The starting design is a helical minibinder of 67 residues, set against an LpqN/LpqT family lipoprotein from Nocardia.

Target sequence: MTTIAEFLAAANVQIAPVEPGAAGAPAVTIELPEEWQAVDRSVFPGAYGVWTLPPAGGWADNVVLLVGRFSKPADAQELLACAFTDARALPKWREIVADIAEFEGYPSADVVGTYSLETLDLWVHTRYVVVVAGTEEYLVQITVTAKADHENVDSDLLNNLVIRA

Starting design: MKKEYKNMTAKELEEILDNKFDNYIEEGVDDEEVIELLAAYSQKKFFLGKLTIYISKYIKVLAEEAE

Predicted complex (target, then binder):
């Protein structure tokens, strides 16, 4: 089974983190309910954005947004066929959803499932979106991670993602 | 970012990160060092299941320290 990273390496494509406001890059936002708090970017300097709910019980439900620029175009369909491999390697992974689709007209993939992080049972929803902006191509990855028993994290949260290329 | 982390491979950075998180209870973590390791790792292996896991592991450390 091939990961996205292995696919990109085989295609000799590098990917580099993009910061919000980078020239020519897509503007990526997510509107989150008021209880979500933005984490200062100095804590996760490679991430486009990170948000958490208030910590409780040694955990904080979180949203991690990554945006990367490809060094050259990658085949979106082949890349997204590899999108589920990383999740399937997670400890005690239980898959609920693994879909290839479109998001805002861009090729996309969604994966939903649960896995174990030490003593925590975590629910995960990741969306990958391959975005064209001008002459450049980007991979947007956004991941919601929450305790699996947290009923207050909306399963549709990622519908609030907006990409303006 | 420390020069030595910048020049490491993704695999070398994974070994360091794994060790720090595996030994957190006994040794604790240095926040500045973890932040630099995560920054270096993101330059090497973006969109990897492991980056998301390492971010989640560090969020867990921060949440535990807030208690």
């Amino acid at each position: 089974m091939t990961t996205i990273a292995e696919f990109l390496a085989a295609a000799n494509v590098q990917i580099a983190p993009v910061e919000p406001g980078a020239a020519g890059a897509p503007a990526v936002t997510i509107e989150l309910p008021e209880e979500w708090q933005a984490v200062d970017r100095s804590v996760f300097p490679g991430a486009y954005g990170v948000w958490t709910l208030p910590p409780a019980g040694g955990w904080a439900d979180n949203v991690v947004l990554l945006v990367g620029r490809f060094s050259k175009p990658a085949d979106a369909q082949e890349l997204l066929a590899c999108a589920f491999t990383d999740a399937r390697a997670l400890p005690k992974w239980r898959e609920i959803v693994a879909d290839i689709a479109e998001f805002e007209g861009y090729p996309s993939a969604d994966v939903v499932g649960t896995y174990s992080l030490e003593t925590l049972d975590l629910w995960v929803h990741t969306r990958y979106v391959v975005v064209v902006a001008g002459t450049e191509e980007y991979l947007v990855q956004i991941t919601v991670t929450a305790k699996a028993d947290h009923e207050n994290v909306d399963s549709d949260l990622l519908n609030n993602l907006v990409i303006r290329a | 970012m420390k020069k030595e982390y910048k020049n490491m491979t993704a695999k070398e950075l994974e070994e360091i990160l794994d060790n720090k998180f595996d030994n957190y209870i006994e040794e604790g973590v240095d926040d500045e060092e973890v932040i630099e390791l995560l920054a270096a790792y993101s330059q090497k292996k973006f969109f990897l299941g492991k980056l998301t896991i390492y971010i989640s592991k560090y969020i867990k450390v921060l949440a535990e320290e807030a208690e």

The binder's fourth helix lies across the target's strands and reaches the loops carrying target residues F44, W59 and E118. Its third helix rests on the target's V43 and P45, and the loop between these helices puts two phenylalanines against the target's I15 and L66.

All structures and outcomes here come from computational predictions of the interface, with nothing measured. Each design is made from and compared with the baseline, the best design so far.

## Positions 35 and 39

In the third helix, binder I35 touches the target's V43 and P45, and binder A39 also meets P45. Does I35->V/A39->V help, hurt or make no difference?

It hurts predicted binding. Both valines touch P45, but the V43 contact is gone. Lost reach may be responsible, or valine's poor fit in helices, and the two edits cannot be separated.

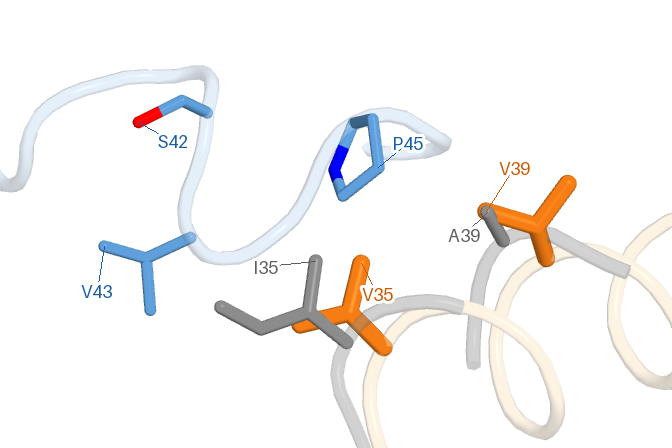
I35->V/A39->V beside target S42, V43 and P45, with old side chains gray, new ones orange and target residues blue. Each close-up shows one of several predicted models, with close polar atoms joined by dashes; the discussion ignores those that don't recur across predictions.

## Positions 46 and 64

Binder F46 lies against target I15, P17, L66, V67 and G68, while binder E64 rests on target G58. Does F46->I/E64->Q make for better binding?

No, predicted binding stays about the same. Isoleucine keeps I15, P17 and L66, and glutamine keeps G58. A smaller hydrophobic group seems able to cover enough of this patch.

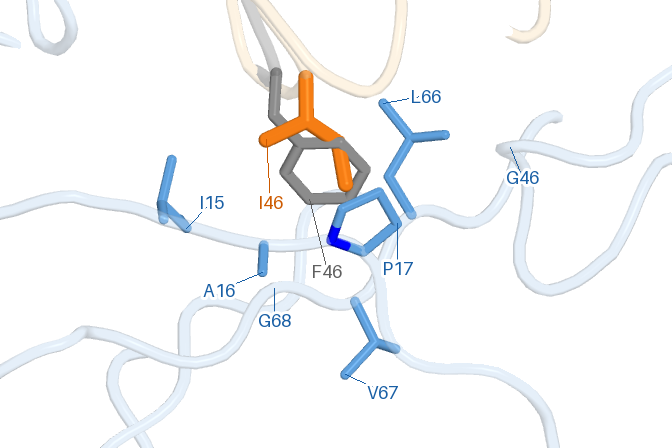
F46->I among target I15, P17, L66, V67 and G68.

## Position 56

Binder S56, midway along the fourth helix, touches the target's W59. Does binding rise after S56->Q?

Yes, it is predicted to rise, and this design becomes the baseline. Glutamine keeps W59, reaches target T145 and forms a hydrogen bond with target N62. Although two neighbouring contacts drop away, the longer side chain probably fills space that serine leaves open.

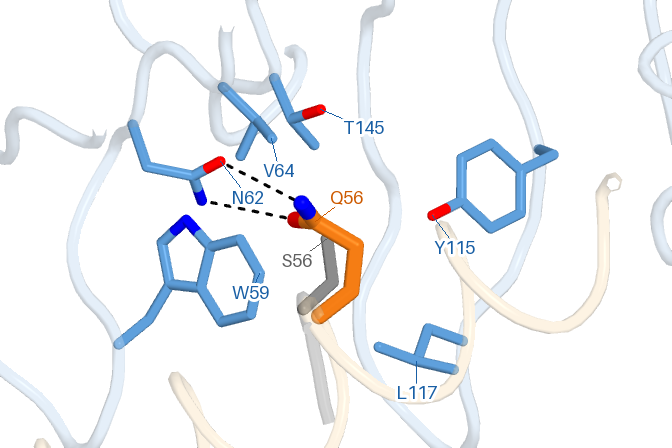
S56->Q with target W59, N62, V64 and T145.

## Position 60

Binder K60 lies along the target's W59 and L120 and forms a salt bridge with its E118. Does K60->D make the binder stickier?

No, it is predicted to be far less sticky. Aspartate only grazes target G58 and W59, and hydrogen bonds to target D86 and Q141 disappear elsewhere. Lysine offers a long hydrocarbon stem for packing and a positive tip for E118, so a short, negative side chain likely fails on both counts.

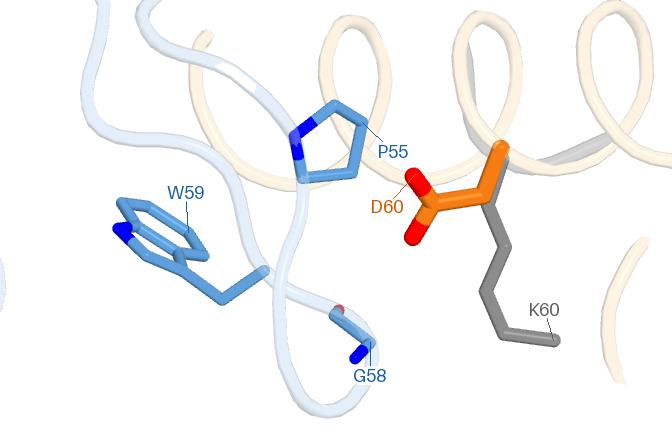
K60->D near target P55, G58 and W59, with the old binder laid onto the new pose.

## Positions 46 and 53

Binder F46 covers the target patch around I15 and L66, and binder I53 meets target L90 and Y115. How does binding fare with F46->Y/I53->V?

It is essentially unchanged in the prediction. Tyrosine gives up I15 but hydrogen bonds to the backbone of target G46 and V67, while valine hardly reaches L90 and Y115. A gain may offset a loss, or neither may matter much.

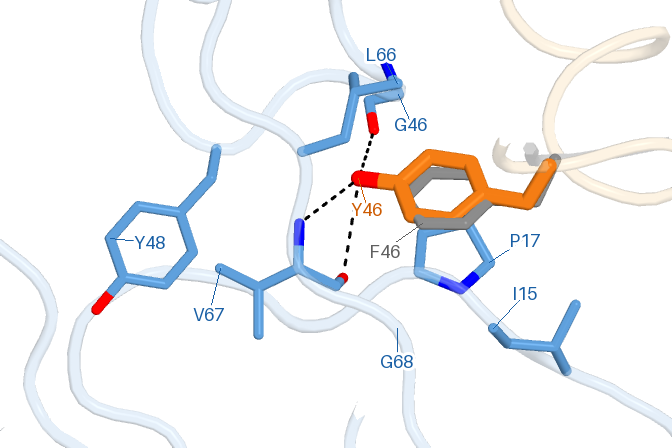
F46->Y beside target I15, P17, G46 and V67.

## Positions 60 and 67

Binder K60 pairs with target E118, and the binder's last residue, E67, touches target A56 and hydrogen bonds to the backbone of target G57. What is the verdict on K60->Y/E67->Y?

Unfavourable: predicted binding goes down. Y60 sits against target W59, E118 and L120, and Y67 against target G57 and G58, but the salt bridge and hydrogen bond are gone. Ring packing apparently cannot replace them, though either edit could carry the cost.

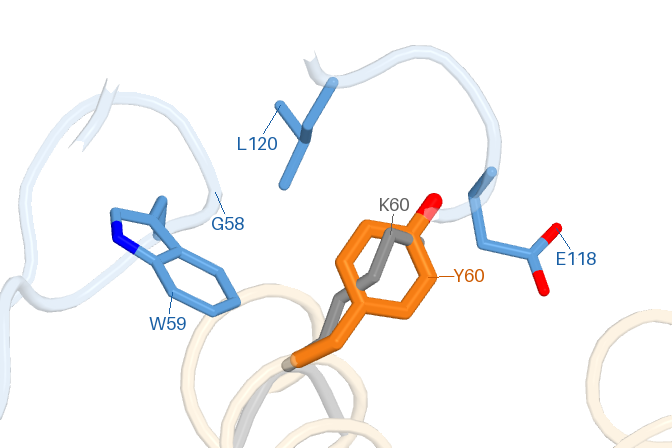
K60->Y with target W59, E118 and L120.

## Position 24

Binder Y24 sits in the second helix and has no lasting contact with the target. Is Y24->H helpful, harmful or neutral?

It is predicted to be neutral. Histidine just brushes target E118, and binder Q56 picks up a hydrogen bond to target T145. Position 24 is probably too peripheral for this swap to count.

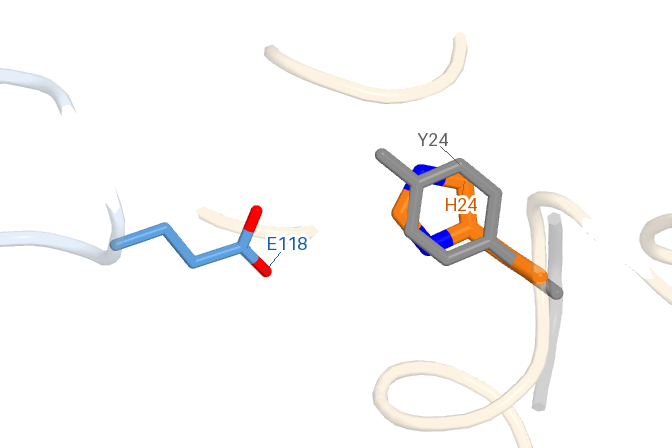
Y24->H near target E118.

## Positions 46 and 56

Binder F46 spans target I15, P17 and L66 through G68, while binder Q56 contacts target W59, N62 and T145. Does F46->L/Q56->F bind the target better?

No, it is predicted to bind far worse. Leucine holds only I15 and P17, and the new phenylalanine trades glutamine's partners for target V64 and T143. A rigid ring may fit badly where a flexible chain works. Isoleucine's acceptance at 46 points suspicion toward 56, but leucine also loses L66, so both may contribute.

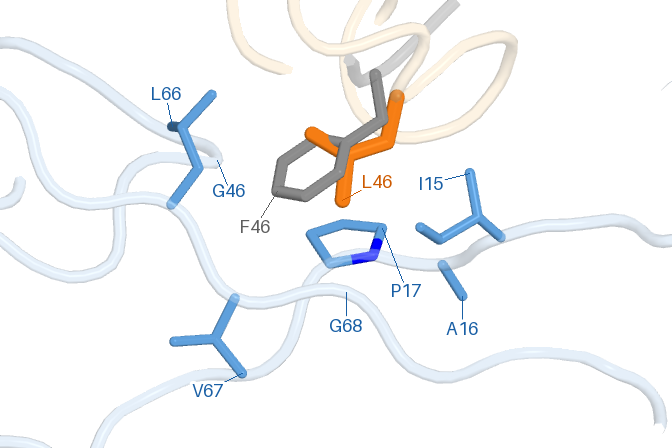
F46->L among target I15, P17, L66, V67 and G68.

## Positions 42 and 64

Binder S42, in the third helix, skims target P17, P45 and G46, and binder E64 leans on target G58. Does binding go up with S42->W/E64->D?

No, it falls in the prediction. Tryptophan contacts target P17, G46, A47 and L66 and hydrogen bonds to the G46 backbone. Aspartate nearly loses G58, and binder T52 loses its hydrogen bond to target Q141. The bulky ring may unsettle the fit, or aspartate may weaken the helix. Added contacts alone do not guarantee a gain.

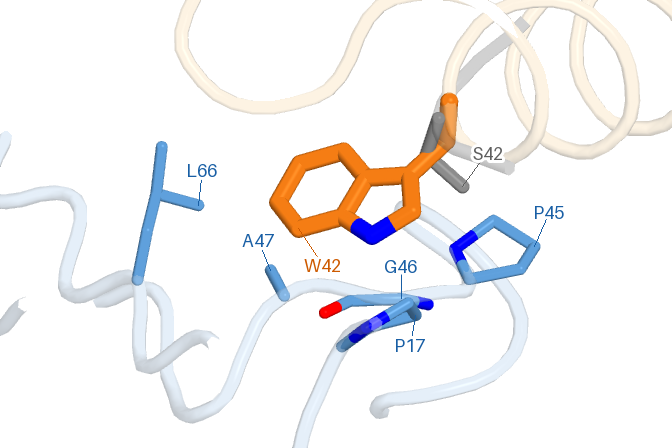
S42->W against target P17, G46, A47 and L66.

## Positions 25 and 58

Binder I25, in the second helix, has no consistent target partner, and binder Y58 rests against target F44. Is the binder stickier with I25->K/Y58->F?

Yes, it is predicted to be stickier, and both edits join the baseline. F58 keeps the F44 contact, and K25 comes just within reach of target E118. Removing a hydroxyl may suit the hydrophobic contact, and a positive charge may suit the nearby glutamate, but neither effect is isolated.

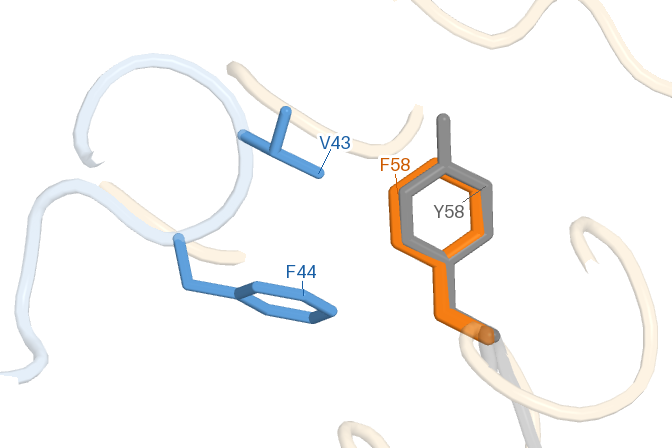
Y58->F beside target V43 and F44.

## Positions 43 and 60

Binder Q43 touches target P17, and binder K60 engages target W59, L120 and E118. What happens to binding with Q43->D/K60->R?

Predicted binding is about unchanged. Aspartate largely lets go of P17, while arginine preserves both the packing and the salt bridge. This suggests that position 60 needs length and positive charge, which either lysine or arginine can supply.

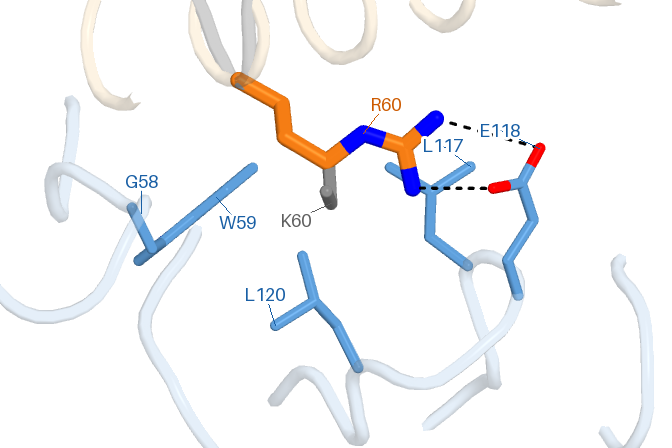
K60->R with target W59, L117, E118 and L120.

## Position 47

Binder F47, in the loop just before the fourth helix, contacts target I15, L66, V67, G68, L139 and Q141. What verdict does F47->D earn?

Strongly favourable: predicted binding goes up by a large margin, and the edit enters the baseline. Aspartate sits by target A5, while binder L48 leaves A5 and takes up target I15 and L66. Binder K25 also gains a salt bridge with target E118.

The likely explanation is a local rearrangement in which leucine takes over the hydrophobic patch. Aspartate also tends to stabilise the start of a helix. The benefits apparently outweigh a like charge close to target D86 and the loss of binder G49's backbone hydrogen bond to that residue.

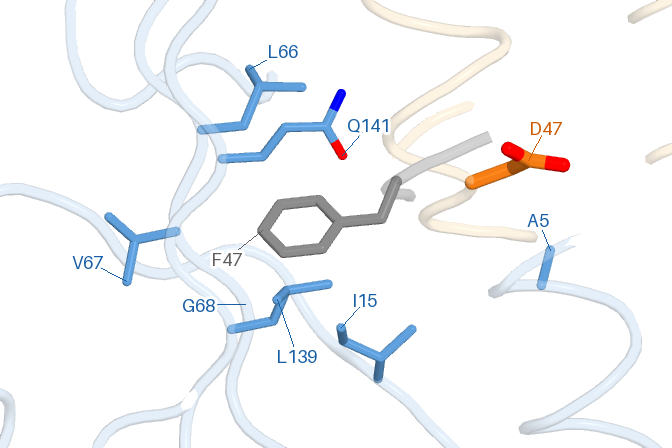
F47->D with target A5, I15, L66, L139 and Q141.

## Positions 48 and 56

Binder L48 now contacts target I15, L66, L139 and Q141, and binder Q56 touches target W59 and hydrogen bonds to target T145. Does L48->I/Q56->M help, hurt or do neither?

Neither, by the prediction. Isoleucine exchanges I15 for target I4 and Y128. Methionine lies against target W59, N62, V64 and T145 without the hydrogen bond, hinting that flexible reach matters more than polarity at 56.

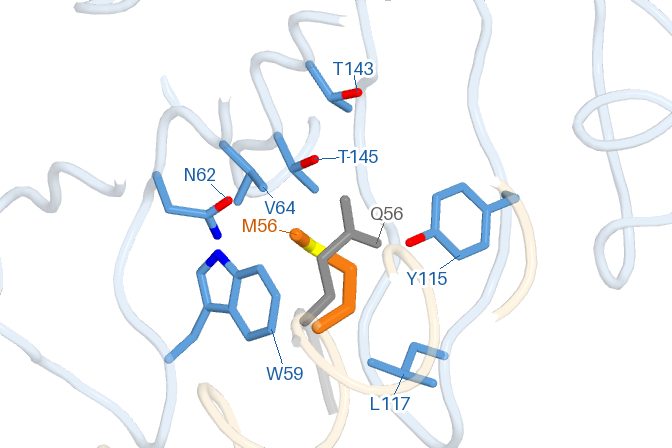
Q56->M among target W59, N62, V64 and T145.

## Position 63

Binder A63, late in the fourth helix, sits against target G58 and W59. Does A63->Y improve binding?

No, modelled binding stays about level. Tyrosine reaches target P55, W59 and A60, and binder A66 gains a backbone hydrogen bond with target G58. Binder E67 meanwhile loses its bond to target G57, so the helix end seems to trade one set of contacts for another.

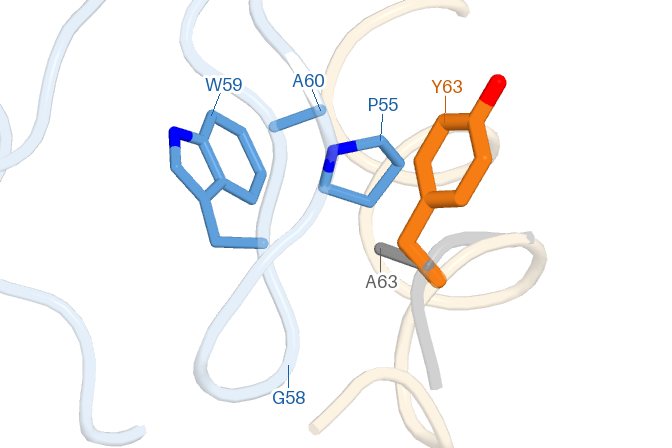
A63->Y beside target P55, G58, W59 and A60.

## Position 58

Binder F58 meets target F44, ring against ring. Does binding increase after F58->V?

No, it is predicted to fall. Valine still touches F44, but binder F46 and L51 lose target G46, and binder T52 loses its hydrogen bond to target Q141. An aromatic ring probably seats the helix better than a small branched group does.

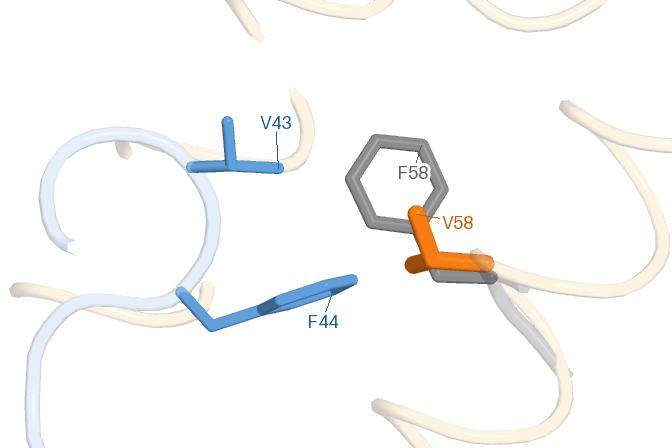
F58->V next to target V43 and F44.

## Position 39

Binder A39 rests its methyl group on target P45. Does A39->L make a stickier binder?

No, it is predicted to be about equally sticky. Leucine touches the same proline and finds no new partner, which may be why its bulk adds nothing. Binder T52 loses its hydrogen bond to target Q141 here too, so that bond seems dispensable.

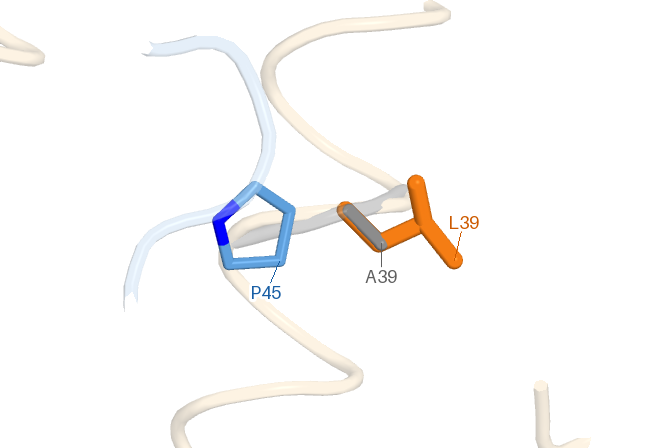
A39->L against target P45.

## Position 59

Binder I59 fits against target F44, A60 and N62. How does binding respond to I59->V?

Computed binding is much the same. Valine keeps F44 and A60 and exchanges N62 for target W59, while binder L48 slips off target I15. The site appears to accept either branched hydrophobic side chain.

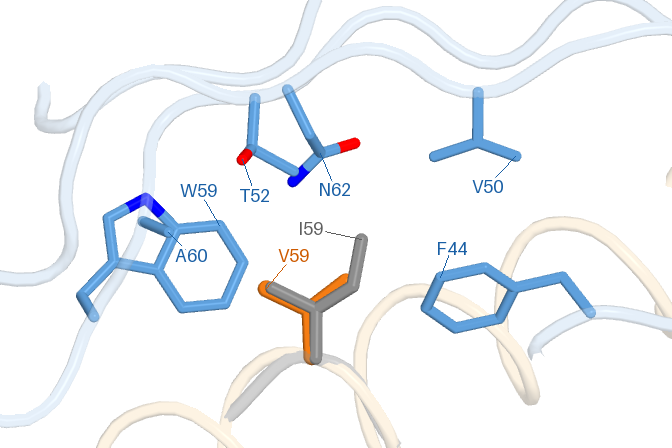
I59->V among target F44, W59, A60 and N62.

## Position 64

Binder E64, near the end of the fourth helix, touches only target G58. Where does the verdict fall on E64->W?

Neutral: predicted binding is flat. Tryptophan scarcely meets G58, and a glycine offers little for a large ring to grip. Several contacts shift elsewhere, including loss of the salt bridge from binder K25 to target E118, with no evident net cost.

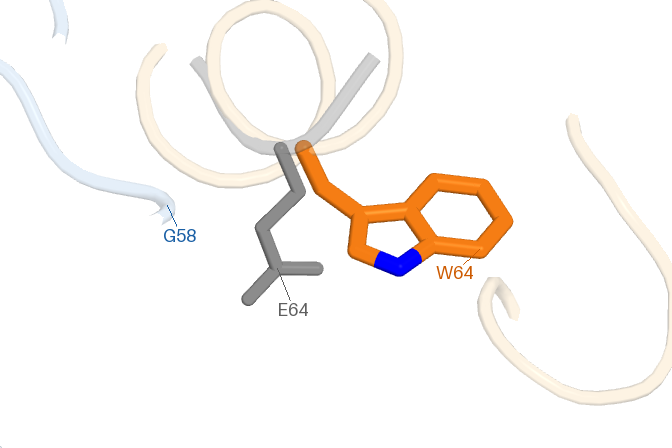
E64->W near target G58.

## What this target wants

The best design overall carries I25->K/F47->D/S56->Q/Y58->F. It is predicted to bind far better than the start, with a confidently modelled interface.

Final design: MKKEYKNMTAKELEEILDNKFDNYKEEGVDDEEVIELLAAYSQKKFDLGKLTIYIQKFIKVLAEEAE

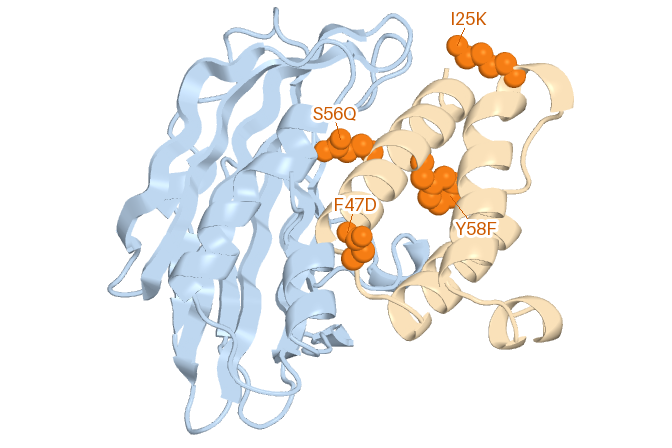
The final complex, with the target pale blue, the binder pale orange and side chains that differ from the start as orange spheres.

The predictions favor a helix laid across the target's strands, with hydrophobic groups at binder positions 46 and 48 covering the patch around target I15 and L66. Between them, aspartate at 47 does far better than phenylalanine, apparently by letting L48 move in.

Along the helix, they favor a long, flexible side chain such as glutamine or methionine at 56, facing target W59 and T145. Around target F44, they favor an aromatic ring at 58 and accept isoleucine or valine at 59. Position 60 does best with lysine or arginine, which packs against target W59 and L120 and pairs with E118. Lysine at binder position 25 may add to that attraction.

The clearest things to avoid are aspartate at 60 and valine at 58. Phenylalanine at 56, tyrosine at 60, tryptophan at 42 and valines at 35 and 39 are also suspect, though each appears only alongside another edit. Extra bulk at 39, 63 or 64 brings no predicted gain.